Client: The site on this HD/PDEase domain-containing protein, from a Candidatus Woesearchaeota archaeon, mixes lysines and arginines with aromatic rings and a few acids. How does a binder satisfy both charged and oily surfaces?

The target is: MNIEETKKFVQKAHEKQLRKYPENTPYYTHLFRVGNILSEYGFSDEVVKAGLLHDLVEDTDYELDYIKENFGDDIAKYVDFVSEDKNLPWKERKLEYIRKLFSNESPIESIAISMADKIDNLEDSKKAHEEIGDEFFKKYMGSKKYHMWNYNNYFTELEKYLLNKNNASLNEMLARLKKVLKYLNNN

The starting 65-residue minibinder is: MMSREELMEYHIRKALERGLTPSEVKEEVARQMGVEIDDEFEDEFVDSASRVDPDFFDDGKRRPR

Predicted starting complex, target first:
Amino acid sequence: MNIEETKKFVQKAHEKQLRKYPENTPYYTHLFRVGNILSEYGFSDEVVKAGLLHDLVEDTDYELDYIKENFGDDIAKYVDFVSEDKNLPWKERKLEYIRKLFSNESPIESIAISMADKIDNLEDSKKAHEEIGDEFFKKYMGSKKYHMWNYNNYFTELEKYLLNKNNASLNEMLARLKKVLKYLNNN
Amino acid sequence: MMSREELMEYHIRKALERGLTPSEVKEEVARQMGVEIDDEFEDEFVDSASRVDPDFFDDGKRRPR
Repeated sequence: MNIEETKKFVQKAHEKQLRKYPENTPYYTHLFRVGNILSEYGFSDEVVKAGLLHDLVEDTDYELDYIKENFGDDIAKYVDFVSEDKNLPWKERKLEYIRKLFSNESPIESIAISMADKIDNLEDSKKAHEEIGDEFFKKYMGSKKYHMWNYNNYFTELEKYLLNKNNASLNEMLARLKKVLKYLNNN
Repeated sequence: MMSREELMEYHIRKALERGLTPSEVKEEVARQMGVEIDDEFEDEFVDSASRVDPDFFDDGKRRPR
């Protein structure tokens, strides 16, 4: 599938799924923005397609083998390393995601996809907080403490990972993440 | 008969069925269980709420009705 066919596929696959905020926003809008972020930073069409697919295994009945058969082994690997195990207790699930993503086996493409995903979600959270203040965390999040715990752990490990990588696009994305996290940690 | 974990998950499900916000769910569950919201409760609640709704604490996601 090309990018446009992949967009139509994920829109259909996630058609019943909604964003928490703004209410009644179709979930595929997030997937498209993740793909757009990756494209804008100059990542390949294979990476952009994997970004569009990044929640397929996590959120739908589709499995990794479907991705292997229809998109190839590389895209399936990229999606695998950004997919959480929802069977784990929440804190353990978040720590295991971080461990797996920054492991030696993880492709750098999965790092890019994960960063684009976090950028989109955190910039949405910043925008929501600018509009309705602390009510965003009260109404839509269960705990600002645990929300920020997760993203601060993620960012700490991401910074360590990127120290040795010399990738201009990933360093720009890192700076973008740092900026939004500074806002949310201080507000 | 119900374990503490099963009772907490029961109250979380009931609060979610009422359409309560995540913060309201936490407060309602503590009230129903007759406990104060302290660090021990928060740690239990995080895991129990995420078992009932894996996206409860995640930004950007909501399960379809």

Consultant: We can compare mutations, each made on the template, meaning the best design so far. All structures and outcomes here are computed, and none comes from an assay.

Client: Binder S50, in helix 3, rests against target W90. What does S50R do?

Consultant: Predicted binding is sharply reduced, and no reliable pose emerges. Arginine may be too long for this spot, and it brings positive charge near target R93.

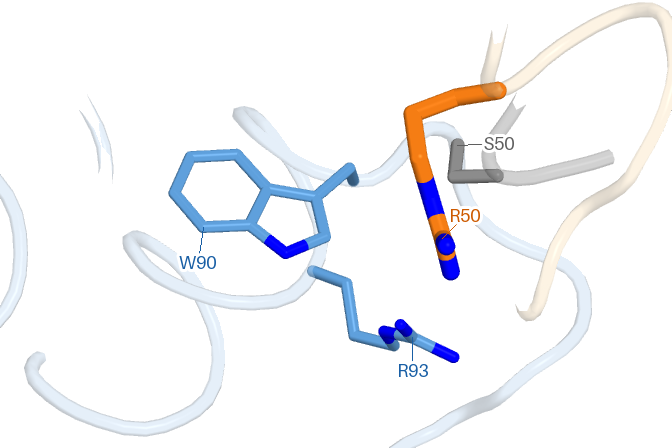
S50R beside target W90 and R93, with old side chains gray, new ones orange and target residues blue. In every panel, a dashed line is a polar contact in that particular model; only those that persist from model to model count as bonds in the text.

Client: And E42Y, where the helix 3 glutamate only grazes target S143 and Y146?

Consultant: It is computed to be unfavorable, leaving the pose uncertain. Such faint contacts do not explain the loss.

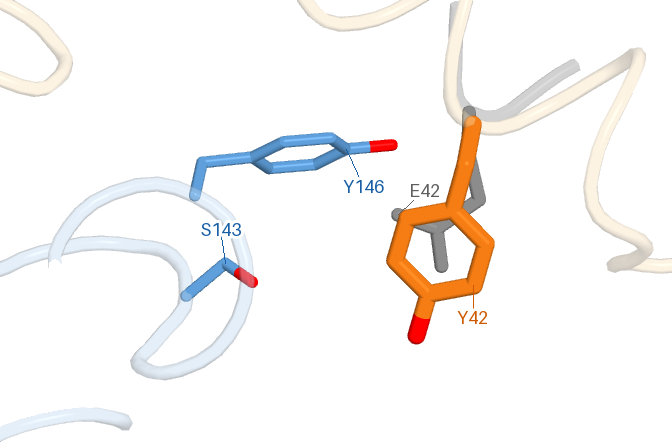
E42Y with target S143 and Y146.

Client: What about K26N, S50W and P54E? Binder K26 brushes target G142, S50 meets W90, and P54 lies against target K86 while its backbone bonds to R93.

Consultant: Predicted binding is greatly reduced, with no dependable pose. Crowding at binder position 50 is plausible, but any of the three could contribute.

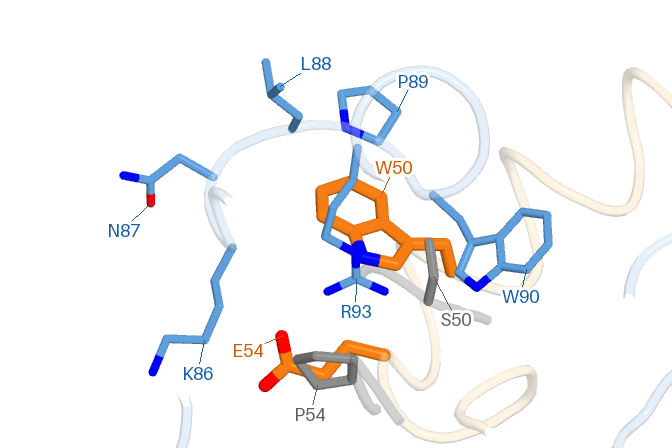
S50W and P54E near target K86, W90 and R93.

Client: Take D47L, F56L and F57L. D47 touches target P89 and bonds to W90's backbone, F56's backbone bonds to target K20, and F57 contacts target W90, G142 and S143.

Consultant: The combination is computed to be unfavorable, and the binder's placement is unclear. Losing two rings and a hydrogen-bonding acid may each matter.

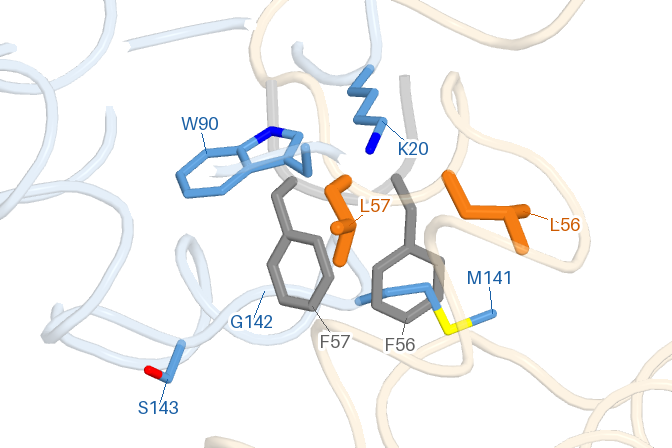
F56L and F57L with target K20, W90, G142 and S143.

Client: How about V46R, F56Y and R62L? V46 sits against target W90 and Y146, F56 holds target K20, and R62 engages target L18 and N24.

Consultant: Predicted binding is reduced, without a trustworthy pose. A charge between aromatic rings may fit poorly, though V46R is not isolated.

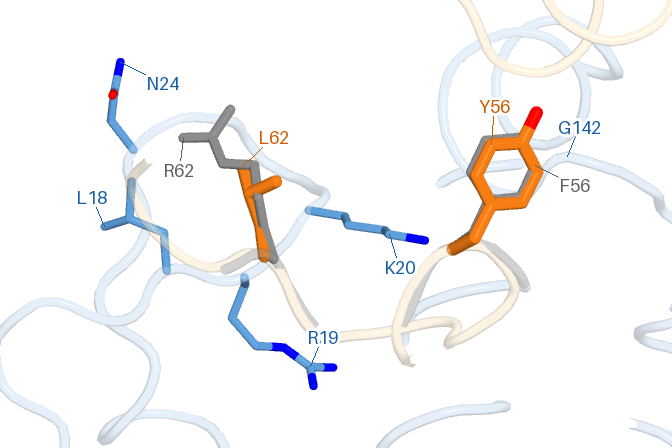
F56Y and R62L near target L18, K20 and N24.

Client: Suppose S50L, against target W90, accompanies D55N. That loop aspartate pairs with target K86, bonds to K20 through its backbone, and lies near target D59.

Consultant: This is computed to be strongly unfavorable, and no clear pose forms. Leucine adds bulk while asparagine gives up the salt bridge, and either could be costly.

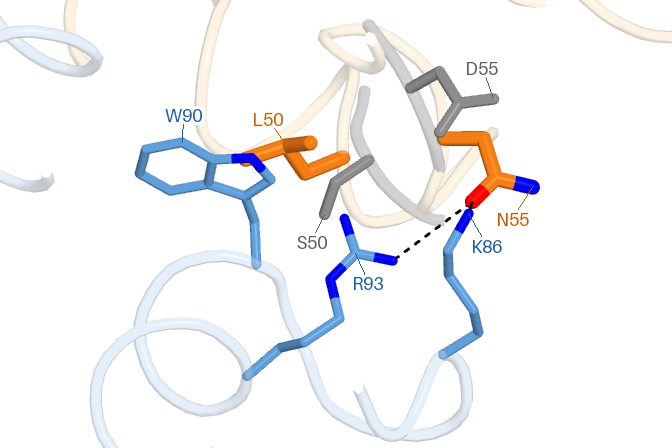
S50L and D55N with target K86, W90 and R93.

Client: And P54W with F56L, where the proline meets target K86 and R93 and the phenylalanine meets K20?

Consultant: Predicted binding is reduced, and the pose is unresolved. Both original residues make backbone hydrogen bonds, so a change in loop shape might be responsible.

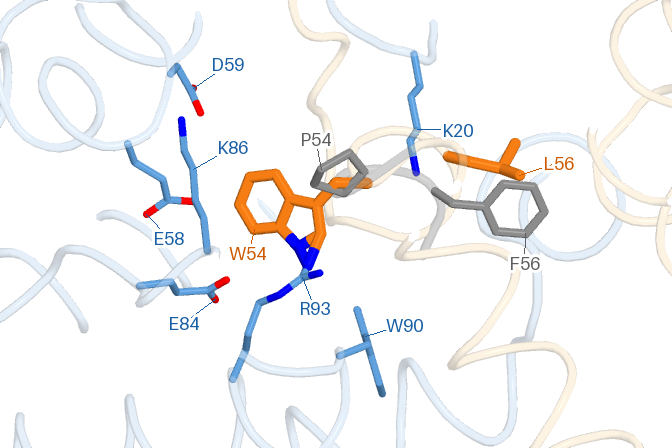
P54W and F56L near target K20, K86 and R93.

Client: Binder D58 forms salt bridges with target R93 and K94, bonds to W90 and K20, and sits near target E84. What does D58E do?

Consultant: Predicted binding is improved, making this the template. Glutamate keeps both bridges and the K20 bond and adds contact with target K86, although it loses the W90 bond here and also approaches target E58. Binder F57 gains a backbone bond to target H147. The extra methylene probably lets the loop settle while the charge still reaches its partners.

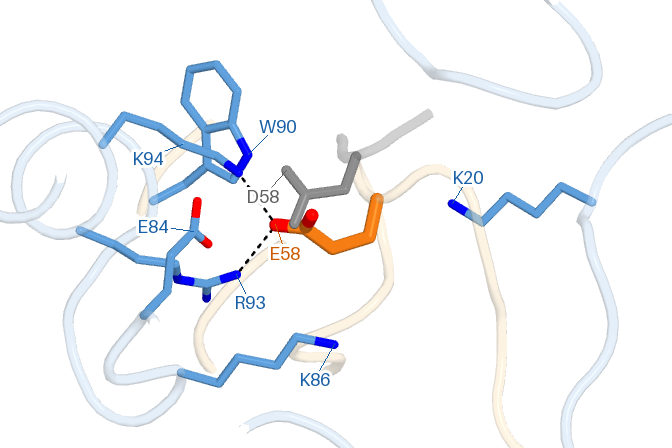
D58E among target E84, K86, W90, R93 and K94.

Client: What of T21D, F57Y and D59F? T21 touches target K139, F57 meets target W90, G142 and H147, and binder D59 contacts target K20, N121 and M141.

Consultant: Together they are computed to be favorable, and all three enter the template. D21 stays against K139, and Y57 adds target S143. F59 gives up a hydrogen bond to N121 but lies against target R19, N121 and M141. A ring may suit those surfaces better than an acid, though the credit cannot be divided.

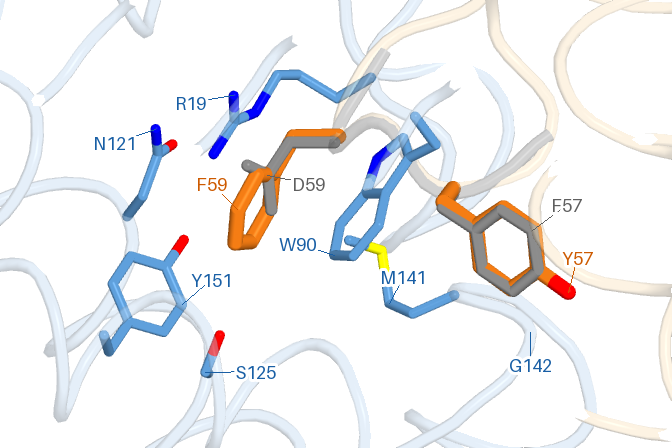
F57Y and D59F with target R19, W90, N121 and M141.

Client: Binder V46 now touches target W90, K91 and Y146. Does V46I matter?

Consultant: Predicted binding is essentially unchanged, so valine stays. Isoleucine keeps both aromatic contacts and loses K91, suggesting that either branched side chain serves.

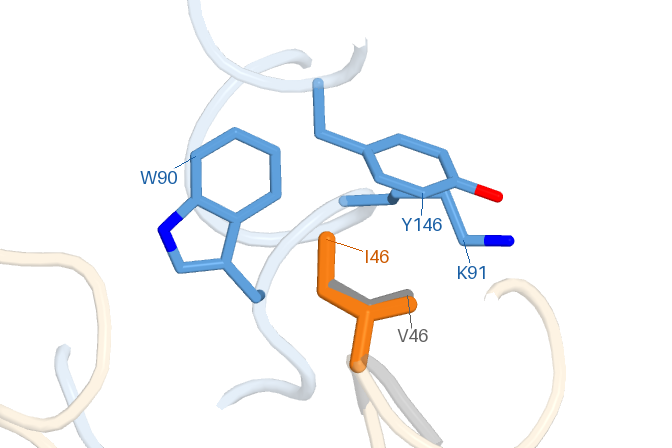
V46I with target W90, K91 and Y146.

Client: Consider S50D and Y57M. S50 now also bonds to target W90's backbone, while Y57 contacts target W90, G142, S143 and H147.

Consultant: Predicted binding is heavily reduced, and the binder adopts another pose. D50 only skims target K145, and M57 has no lasting contact. Disturbing both partners of W90 may remove an anchor.

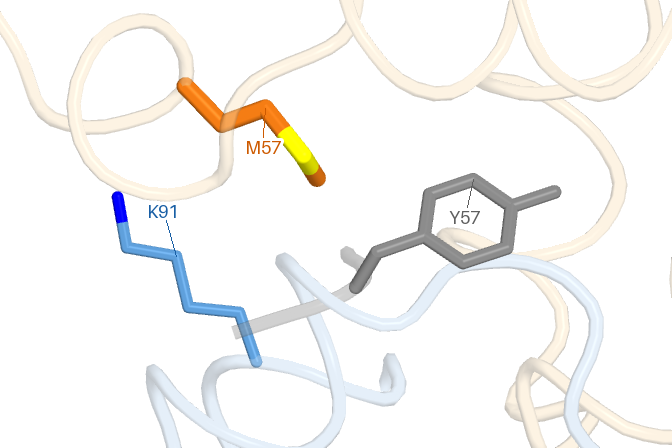
Y57M near target K91, with the old binder laid onto the new pose.

Client: And P22A with D47T? P22, in helix 2, touches target K139 and G142. D47 touches target P89, bonds to the W90 and K91 backbones, and pairs with K91's charge.

Consultant: The pair is computed to be favorable and joins the template. A22 makes a backbone-to-backbone bond with K139, perhaps because alanine has the amide hydrogen that proline lacks. T47 keeps only P89, while binder E42 gains a backbone bond to target Y146. Which mutation helps remains open.

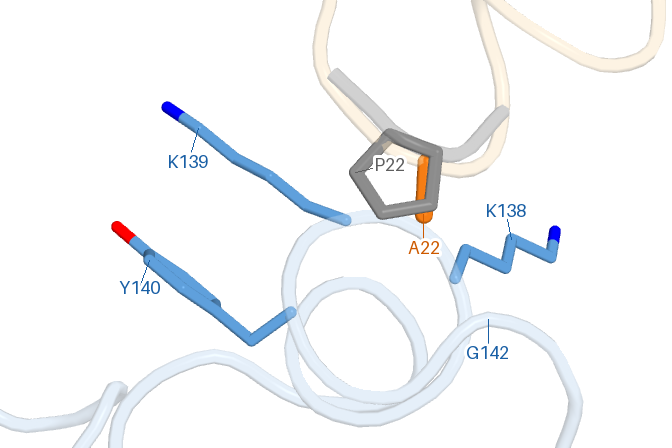
P22A beside target K138, K139, Y140 and G142.

Client: What about S50F with E58D? The serine holds target W90, and the glutamate bridges target R93 and K94 and meets K20, K86 and W90.

Consultant: They are computed to be very unfavorable, with no credible pose. E58D undoes an earlier gain, and phenylalanine again replaces a small hydroxyl that appears well fitted to W90.

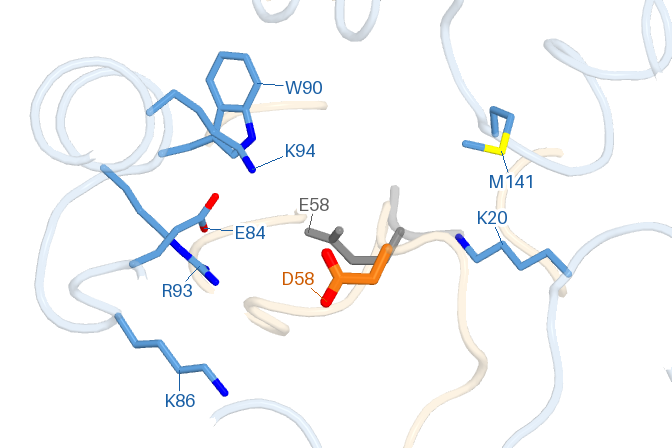
E58D among target K86, W90, R93 and K94.

Client: T47 rests on target P89, and binder P64 has no stable contact. How do T47V and P64D fare?

Consultant: Predicted binding is about level, and neither is kept. Valine still meets P89 and D64 stays free, so threonine's hydroxyl seems dispensable.

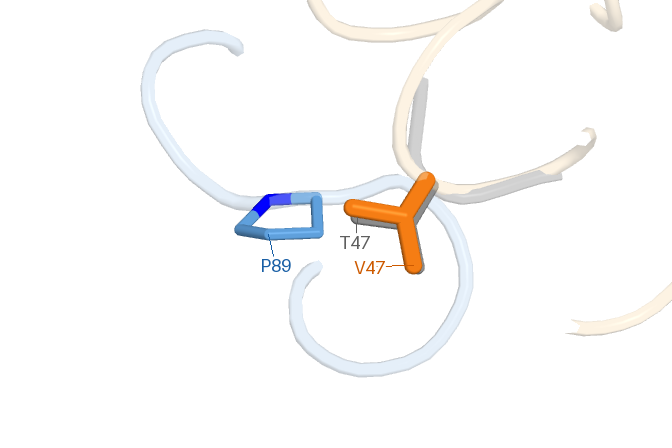
T47V against target P89.

Client: And F56E alone, at the residue whose backbone bonds to target K20?

Consultant: Predicted binding is severely reduced, and the pose becomes unreliable. A backbone contact does not explain that. Since designs with leucine or tyrosine here also lose ground, phenylalanine may support the loop's shape.

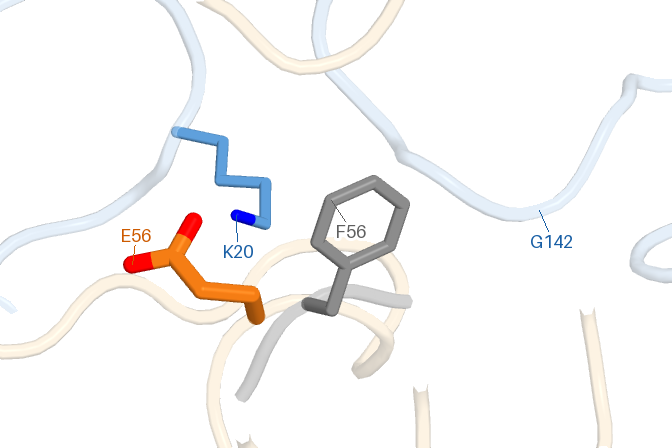
F56E with target K20 and G142.

Client: What happens with D21E, Y57F and P64I? D21 touches target K139, Y57 meets target W90, G142 and H147, and P64 is free.

Consultant: The set is computed to be unfavorable. E21 keeps K139 but nears target E135, F57 keeps its contacts and adds target Y146, and I64 remains free. Binder D39 loses its bridge to target K145, and binder E42 and D43 lose backbone bonds to Y146. Repulsion or a shifted helix could be the cause.

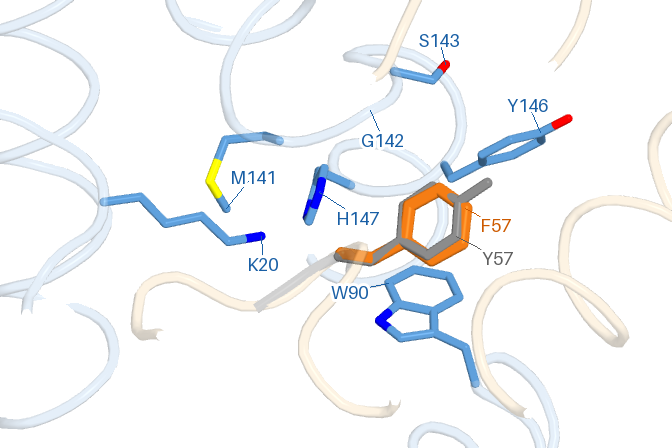
Y57F with target W90, G142, Y146 and H147.

Client: Binder K26 scarcely reaches target G142. What about K26R?

Consultant: Predicted binding is much the same, so lysine stays. Arginine bonds to G142's backbone, apparently without net benefit.

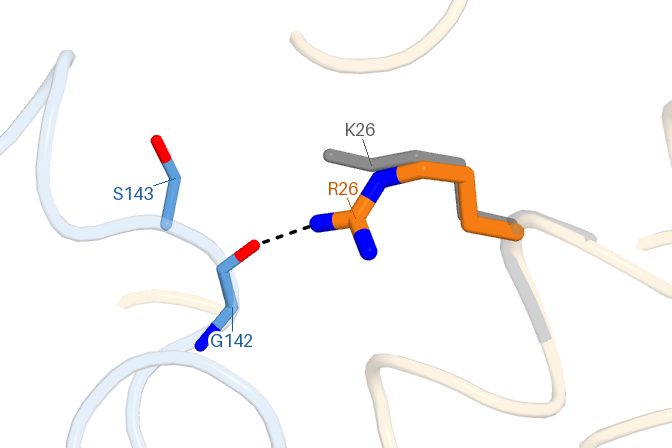
K26R near target G142 and S143.

Client: Which design is best overall?

Consultant: The one carrying T21D, P22A, D47T, F57Y, D58E and D59F. Its predicted binding is greatly improved over the start, with a confidently modelled interface.

Its sequence is: MMSREELMEYHIRKALERGLDASEVKEEVARQMGVEIDDEFEDEFVTSASRVDPDFYEFGKRRPR

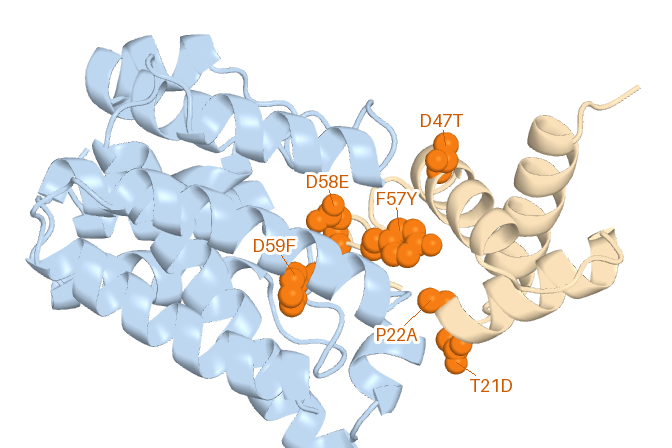
The final complex, with the target pale blue, the binder pale orange and the side chains that differ from the start as orange spheres.

Client: So what does this target want?

Consultant: The predictions favor surrounding target W90 with a branched hydrophobe at binder 46, serine at 50 and an aromatic ring at 57. In the binder's loop, they favor keeping P54 and F56, and glutamate at 58 to reach target R93 and K94. The best design also places F59 against target M141 and Y151, and pairs binder D39, D43 and D55 with target K145, K91 and K86. Binder A22 and S23 bond to the backbones of target K139 and K138, while threonine or valine serves at 47.

The predictions argue against bulk or charge at 50, an acid at 56 and tyrosine at 42. Every design that replaces S50 has far weaker predicted binding, though only arginine is tested alone.